# Side-chain choices for a minibinder against electron transfer flavoprotein subunit beta

How can a small helical protein cover exposed hydrocarbon while accommodating the charges scattered around it? This site on bacterial electron transfer flavoprotein subunit beta mixes nonpolar and charged side chains across strands, loops and helices. Burying the former is generally favorable, but taking water from the latter is costly unless they find new partners.

Target sequence: MKFYICIKMVPDVYAPLQIKEGELIMDADRMVLNAYDASAVEEALVLKEKHGGEVEVVCIGPAKASETIRKALAMGADKATHILATGNEDYDSASYAKILSAFFKDKEYDVIGLGKQSQDTDSGLTGSMVAEHLSLPYTTNAVGLEVENGSLVVKRQGDSGQEMIELPTPCAVTCSNDMNDPRIPNLKGIMASKRKPIDQVEISSLGIDEAELQADTKVTSYEEKPARQAGKKYEGEAEEVAREVAQLLDTEANVL

Starting binder, 85 residues: SRTVYELFDDPEKREEIRRLVREILRKMDDLVAKHPEAQDQKDGVIFLLQEAFRAAMASGKKDDVFIRHLKDLLRQVEELVREFN

Predicted starting complex, target first:
């Protein structure tokens, strides 16, 4: 089976690290693979190891996203496409879905996998919009995937418990980070990943009207108030307001 | 700047984490000093230190998880050093 896994580079809210003078120190600028997307990659790799096939990752991002892509290749993905962006675009889920759908329009695949949401925006709409654009069978919140007779069998977390859904291929699925613990590559995998191809694609080559890529929705009710901008406070989730000074000092645009 | 060791409350495990990280980095610094072509491997080791820390922070037993990954990475570094010698 051929898997495409859509991945995103996001700020590292858990472990913003760098090496300085032989010590690990906090680095607020670190970017990483979205945790939900990492779970999607892992599950596709488990299926590839079990049944054979190919896993390709697709990432929309600036040149810096090549490190995020290399992680997915080091995990065991076979190849990657890097859809280049400048990093200054105001893209929302609808923007990402339009770009991905334009990319997939002329591709052959069995499964498009996505993380069910992004760590940095908490928007979960990209997968459903891609499936709608491509007229694909689709389900969400997968906590397990299996392949049976050329179909994708999805265990998902539903409202009243876990459900088993069978999707004809080609299909799309969003993955929960509850489905697995993504592998950490080993050093040999990291070195081998440098030889795996990353195809670069310009967004302008996809035949999309640039005006259509403007964000249609802004979450203005969730933007910081002037007082937060001046004092940087949040009433916040208890976990986001974690007592630990490191999280506060490590603030990015994606603050808790 | 702050070090990651401040995030671990258990003094014994914090000290073991510090020791393991320093040993990994020292071995890679020594390797690159003797074999400059190993810089790519050092960059890979630094990446894996970051991934090990991320995995630990995402877990419920962060001290033990980090130590386990650090010990595994140290074994890989020791193997790499033997391959260059």
């Amino acid at each position: 089976m051929k898997f495409y896994i859509c991945i995103k580079m996001v700020p590292d809210v858990y472990a913003p690290l760098q090496i300085k003078e032989g010590e690990l120190i906090m680095d607020a600028d670190r970017m990483v693979l979205n945790a939900y997307d990492a779970s999607a990659v892992e599950e596709a790799l488990v299926l590839k190891e079990k049944h054979g096939g190919e896993v390709e990752v697709v990432c929309i991002g600036p040149a810096k996203a090549s490190e995020t892509i290399r992680k997915a290749l080091a995990m065991g993905a076979d190849k990657a496409t890097h859809i280049l962006a400048t990093g200054n675009e105001d893209y929302d889920s609808a923007s990402y879905a339009k770009i991905l759908s334009a990319f997939f329009k002329d591709k052959e695949y069995d499964v498009i996998g996505l993380g069910k949401q992004s760590q940095d925006t908490d928007s979960g709409l990209t997968g459903s919009m891609v499936a709608e654009h491509l007229s694909l069978p689709y389900t969400t919140n997968a906590v397990g995937l299996e392949v049976e007779n050329g179909s994708l069998v999805v265990k998902r977390q539903g409202d009243s418990g876990q459900e088993m859904i069978e999707l004809p291929t080609p299909c799309a699925v969003t993955c929960s980070n509850d489905m697995n613990d993504p592998r950490i590559p080993n050093l040999k995998g990291i070195m081998a990943s440098k030889r795996k191809p990353i195809d670069q694609v310009e967004i302008s080559s996809l035949g999309i009207d640039e005006a259509e890529l403007q964000a249609d929705t802004k979450v203005t009710s969730y933007e910081e108030k002037p007082a937060r901008q001046a004092g940087k406070k949040y009433e916040g989730e208890a976990e986001e307001v974690a007592r630990e000074v490191a999280q506060l000092l490590d603030t990015e645009a994606n603050v808790l | 700047s702050r070090t990651v060791y401040e995030l671990f409350d258990d003094p014994e495990k914090r000290e073991e984490i510090r020791r393991l990280v320093r040993e990994i980095l020292r071995k890679m610094d020594d390797l690159v000093a003797k074999h400059p072509e190993a810089q790519d491997q050092k960059d890979g080791v630094i990446f894996l230190l970051q991934e090990a820390f991320r995995a630990a922070m995402a877990s419920g037993k962060k001290d033990d998880v980090f130590i386990r990954h650090l010990k595994d990475l140290l074994r890989q570094v020791e193997e790499l050093v033997r391959e260059f010698n």

Every structure here is modelled, and every verdict on binding is a prediction from the modelled interface, not a measurement.

Each trial makes replacements in the incumbent, the best design so far. Target residues are always marked as such; all others belong to the binder.

## Trial 1

Is G44A likely to make the binder stickier toward the target?

Yes, it is predicted to be stickier, and it becomes the incumbent. In helix 2, G44 only grazes target L187, I190 and M191. A44 packs against target I190, although L48 loses contact with target P185. The added methyl plausibly fills a small nonpolar gap, and alanine also favors a helix more than glycine does.

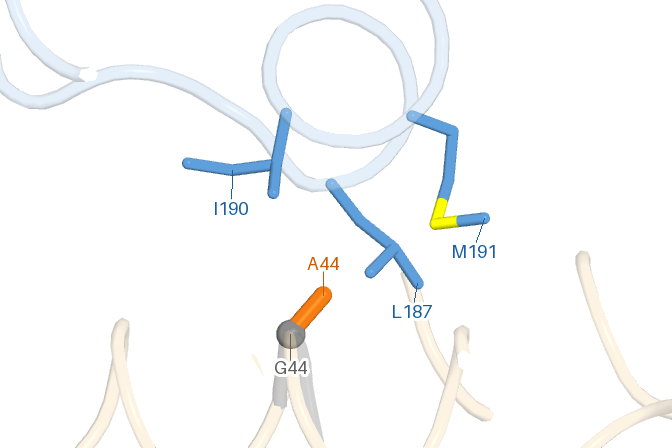
G44A beside target L187, I190 and M191, with the old residue gray, the new one orange and the target's residues blue. Each close-up shows one of several predicted models, with close polar atoms joined by dashes; the text counts only contacts that most of the models share.

## Trial 2

Is there any binding benefit from L7V+D40E+L49E?

Yes, there is a predicted benefit, and all three replacements carry forward. In helix 2, D40 forms a salt bridge with target K194, whereas the longer E40 lies against target M191. The other positions previously had no steady contact; now loop residue V7 brushes target M26, and E49 in helix 2 brushes target L17, I19 and L24. These modest changes do not identify the source of the gain.

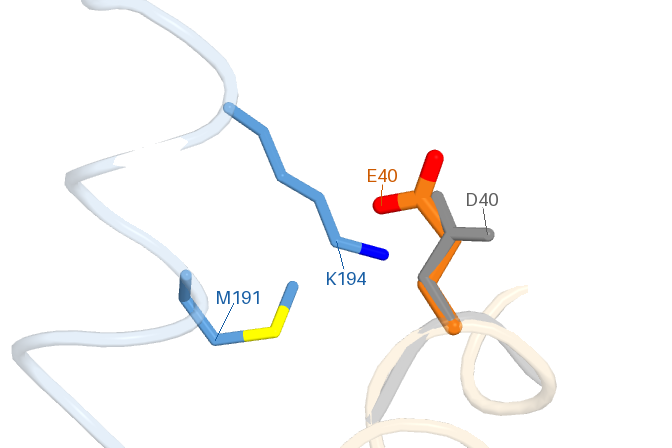
D40E with target M191 and K194, the old binder overlaid on the new pose.

## Trial 3

Does the V4W+E6I+V45Y variant gain or lose affinity for the target?

Neither: predicted affinity is about the same, so the incumbent stays. Loop residue V4 makes a backbone-to-backbone hydrogen bond with target L24. W4 instead bonds to the backbone of target G22 and spreads over target I19, G22, E23 and L24. I6 just reaches target A253, while Y45 in helix 2 loosens the contact with target L187. The pose shifts, and Y5 and R22 lose their polar links to target E23. Gains and losses may cancel.

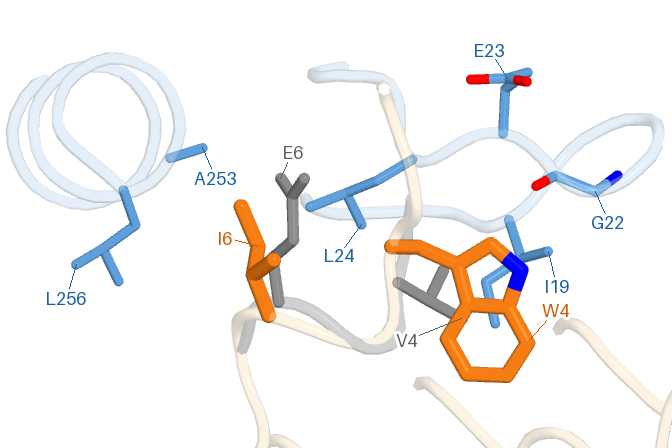
V4W+E6I with target I19, G22, E23, L24 and A253, the old binder overlaid on the new pose.

## Trial 4

Would R18D+A55V+L80M make this binder worse at binding or better?

Worse, by prediction, and the incumbent stays. In helix 1, R18 forms a salt bridge with target E23, which the negative D18 cannot replace. V4 and Y5 also lose their hydrogen bonds to target L24 and E23. V55 and M80 preserve packing against target I184 and L187, respectively, so the charge reversal is the likeliest cause, though it is not isolated.

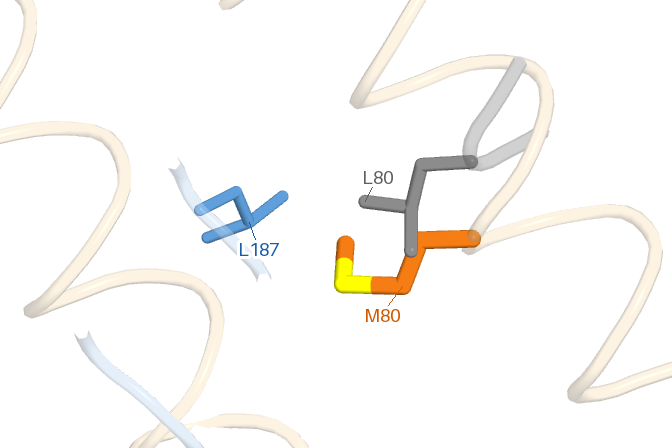
L80M beside target L187.

## Trial 5

Is A58L likely to make the binder stickier?

Yes, tighter binding is predicted, and L58 joins the incumbent. A58 in helix 2 has no steady target contact, while leucine reaches far enough to graze target A35. Extra nonpolar coverage may help, but so light a touch is an incomplete explanation.

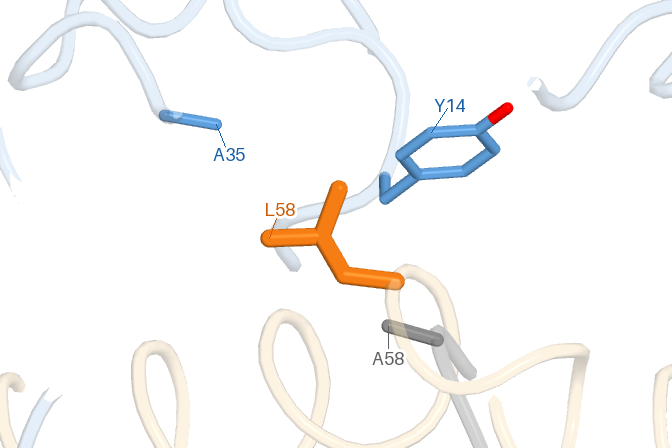
A58L with target Y14 and A35.

## Trial 6

Does I46V bring any binding benefit?

Neither benefit nor harm is predicted, and the incumbent keeps I46. Both branched side chains pack from helix 2 against target I19, suggesting that this contact does not need isoleucine's extra carbon.

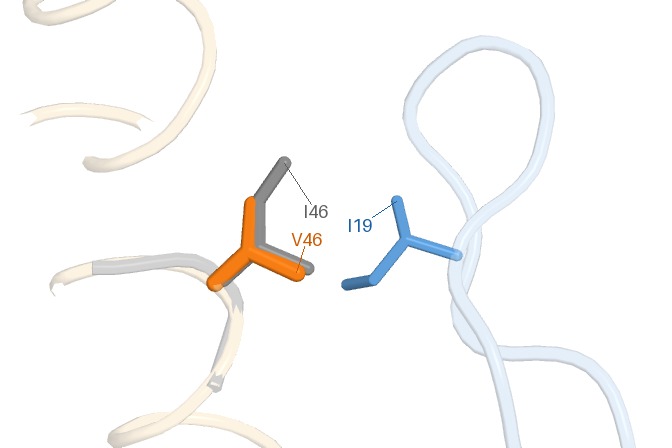
I46V beside target I19.

## Trial 7

Does the E49L variant gain or lose affinity?

Its computed affinity is essentially unchanged, so E49 stays. Glutamate skims target I19 and L24, whereas leucine makes no steady contact here. Elsewhere, A55 gains packing against target I184. The charge at position 49 therefore seems dispensable in this design.

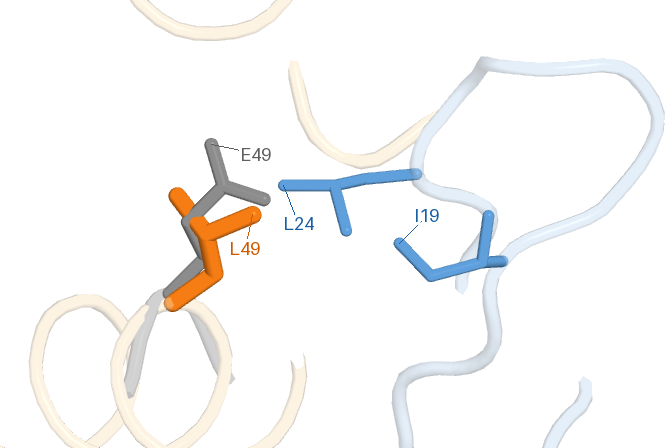
E49L with target I19 and L24.

## Trial 8

Hypothetically, would R18L+R54I+L80M make binding worse or better?

Binding is predicted to be worse, and the incumbent stands. R54 in helix 2 forms a salt bridge with target D12, packs against target V32 and hydrogen-bonds to the backbone of target L33. I54 merely brushes target A15 and R30. L18 gives up the salt bridge to target E23, as does R22 in the shifted pose, while M80 still meets target L187. Lost charge pairing is a reasonable explanation, but the blame cannot be divided among the replacements.

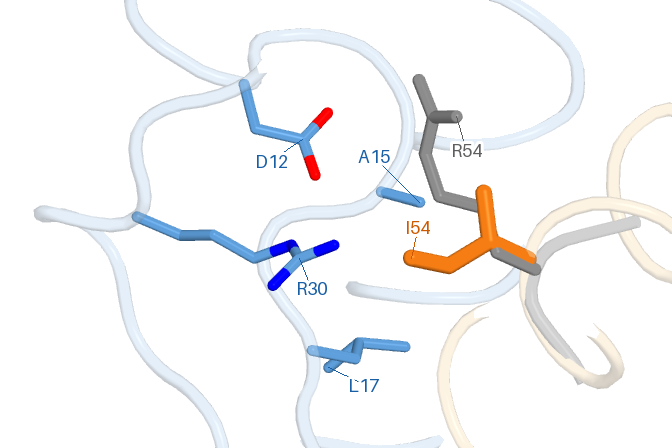
R54I with target D12, A15, L17 and R30, the old binder overlaid on the new pose.

## Trial 9

Is F47N likely to make the binder stickier toward the target?

No, it is expected to be less sticky, so F47 stays. From helix 2, the phenyl ring rests against target K71 and I190. The smaller, polar asparagine scarcely reaches target I190, and Q50 loses its contacts with target R30. The ring probably helps by covering hydrocarbon, which lysine's long side chain offers as well as isoleucine's.

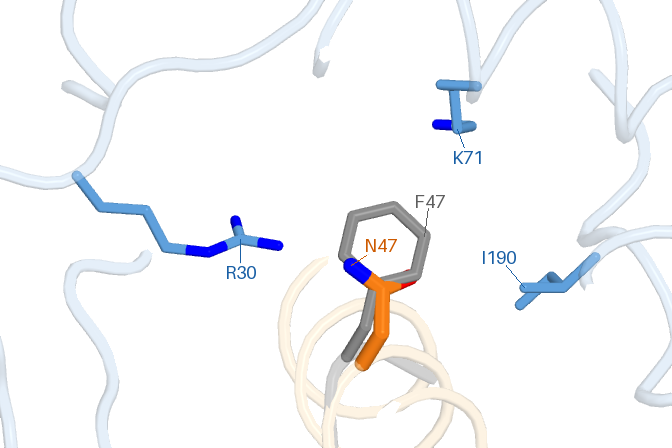
F47N with target R30, K71 and I190.

## Trial 10

Is there any binding benefit from F47D+Q50W+F53I?

None: this helix 2 combination is a predicted liability and is dropped. D47 trades the ring's packing for a salt bridge with target R30. W50 lies across target P16, L17, Q18, D27 and R30, but lacks glutamine's hydrogen bonds to target R30 and the backbone of target L17. I53 keeps contact with target A15 and adds target L17. The new contacts apparently fail to repay the losses, consistent with the cost of removing F47 alone.

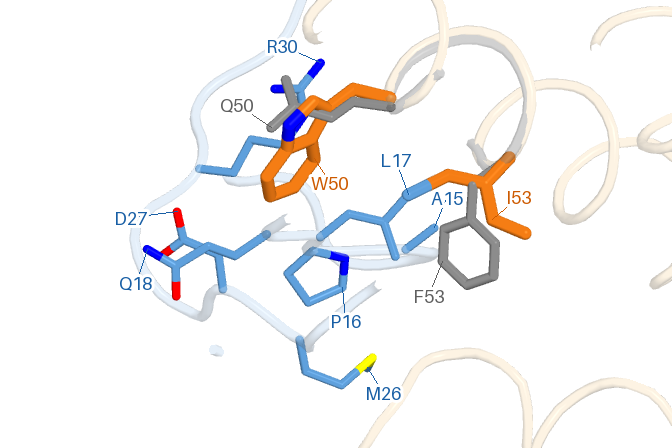
Q50W+F53I with target A15, P16, L17, Q18, D27 and R30.

## Trial 11

Does the V4A+E40D+E49L variant gain or lose affinity?

It gains predicted affinity and becomes the incumbent. A4 keeps the backbone hydrogen bond and packing with target L24 while adding target M26. L49 now packs against target I19, and Y5 and F66 against target L24. D40, however, gives up the salt bridge that E40 makes with target K194 in the outgoing incumbent. Since E49L alone was neutral, a closer fit around A4 may contribute, though the replacements could act together.

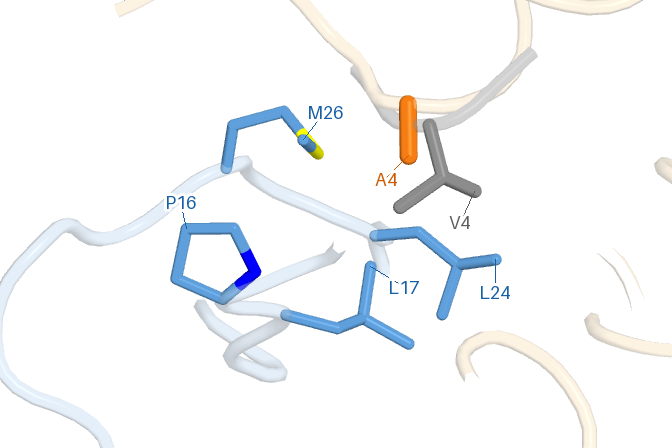
V4A with target P16, L17, L24 and M26.

## Trial 12

Would S1W+L25S+H69F make this binder worse at binding or better?

Far worse, according to the prediction, and the incumbent stays. W1 gains loop packing against target K20, E21 and I25. However, S25 in helix 1 hardly reaches target I19 and G22, which leucine covered, and F69 in helix 3 retains little of histidine's contact with target I184. Q76 and L80 also lose packing against target N186 and L187. Loosening two separate regions may explain the size of the loss.

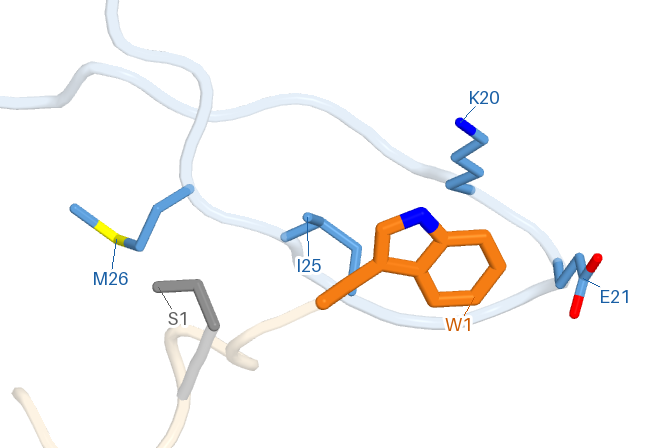
S1W with target K20, E21, I25 and M26.

## Trial 13

Is V7P+A44G+L58A likely to make the binder stickier?

No, weaker binding is predicted, and none of these carries forward. G44 loses alanine's packing against target I190, and A58 loses the contact that L58 now makes with target Y14. Position 7 has no steady contact either way, but the pose shifts and A4 lets go of target L24 and M26. Undoing two individually favorable replacements probably matters; proline's effect on the loop cannot be separated out.

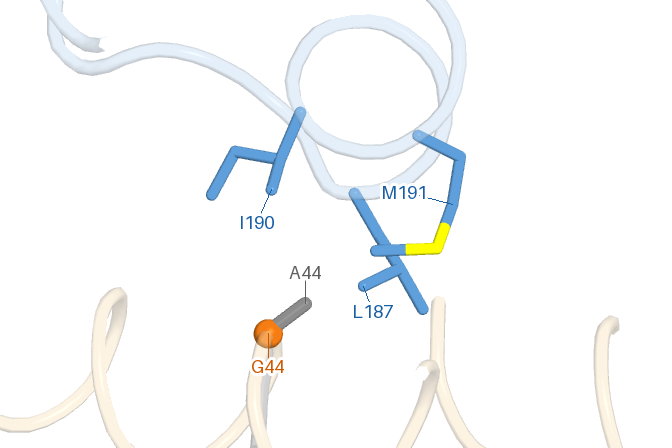
A44G with target L187, I190 and M191, the old binder overlaid on the new pose.

## Trial 14

Does Q41M+F47Y+H69E offer any binding benefit?

None: it is a large predicted liability, so the incumbent stands. In helix 2, M41 still meets target M191, and Y47 still meets target K71 and I190. E69 only skims target I184, which A55 also stops packing against, and R54 loses a hydrogen bond to target Q119. Placing a carboxylate near nonpolar surface may be costly, although the other replacements could share the blame.

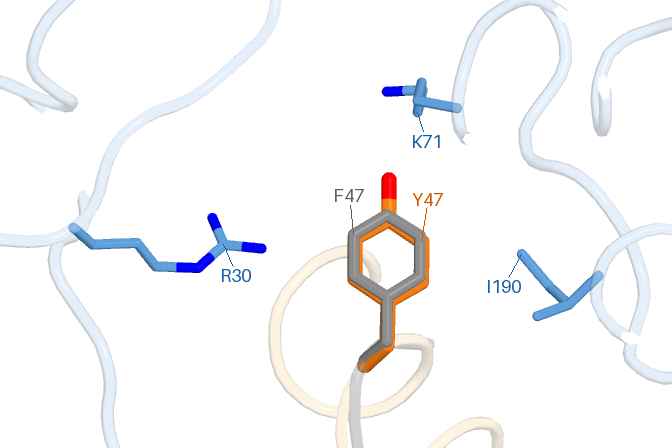
F47Y with target R30, K71 and I190.

## Trial 15

Does the L25A variant gain or lose affinity?

It loses predicted affinity, and L25 stays. Leucine packs against target I19 and G22, whereas alanine makes no steady contact. The pose shifts, separating A4 and F53 from target M26. Together with the serine variant, this suggests that position 25 needs reach as well as nonpolar character.

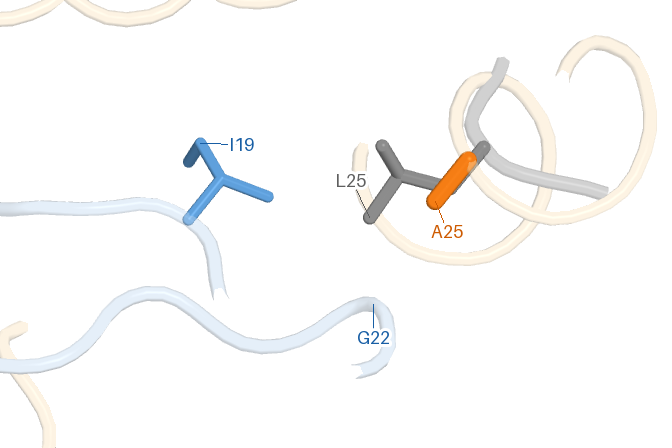
L25A with target I19 and G22.

## The resulting design

The best design carries V4A+L7V+G44A+A58L, with positions 40 and 49 back at their starting residues. It is predicted to bind far better than the starting binder, and its interface is modelled with confidence.

Final sequence: SRTAYEVFDDPEKREEIRRLVREILRKMDDLVAKHPEAQDQKDAVIFLLQEAFRAAMLSGKKDDVFIRHLKDLLRQVEELVREFN

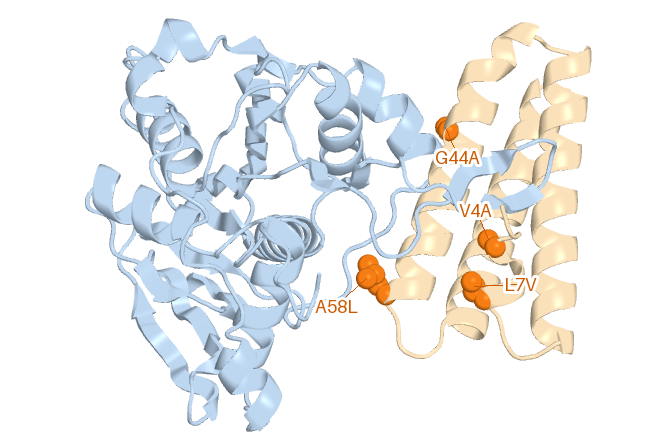
The final complex, with the target pale blue, the binder pale orange and side chains that differ from the start as orange spheres.

## What does this target want from a binder?

Along the target's strands, the predictions favor a substantial nonpolar side chain at position 25 against target I19 and G22, and a loop whose backbone bonds to target L24, as it does with A4. Position 46 accepts isoleucine or valine.

On helix 2, they favor alanine at 44 against target I190, phenylalanine at 47 against target K71 and I190, and leucine at 58 near target Y14. Single replacements support each of these. Combined replacements suggest, less firmly, keeping R18 and R22 near target E23, R54 paired with target D12, Q50 bonded to the backbone of target L17, and H69 against target I184.

The predictions argue against shortening L25, making position 47 small and polar, or removing the arginines that face the target's acidic residues. Added bulk is no dependable remedy: every tryptophan tried makes new contacts, yet none of those variants improves predicted binding.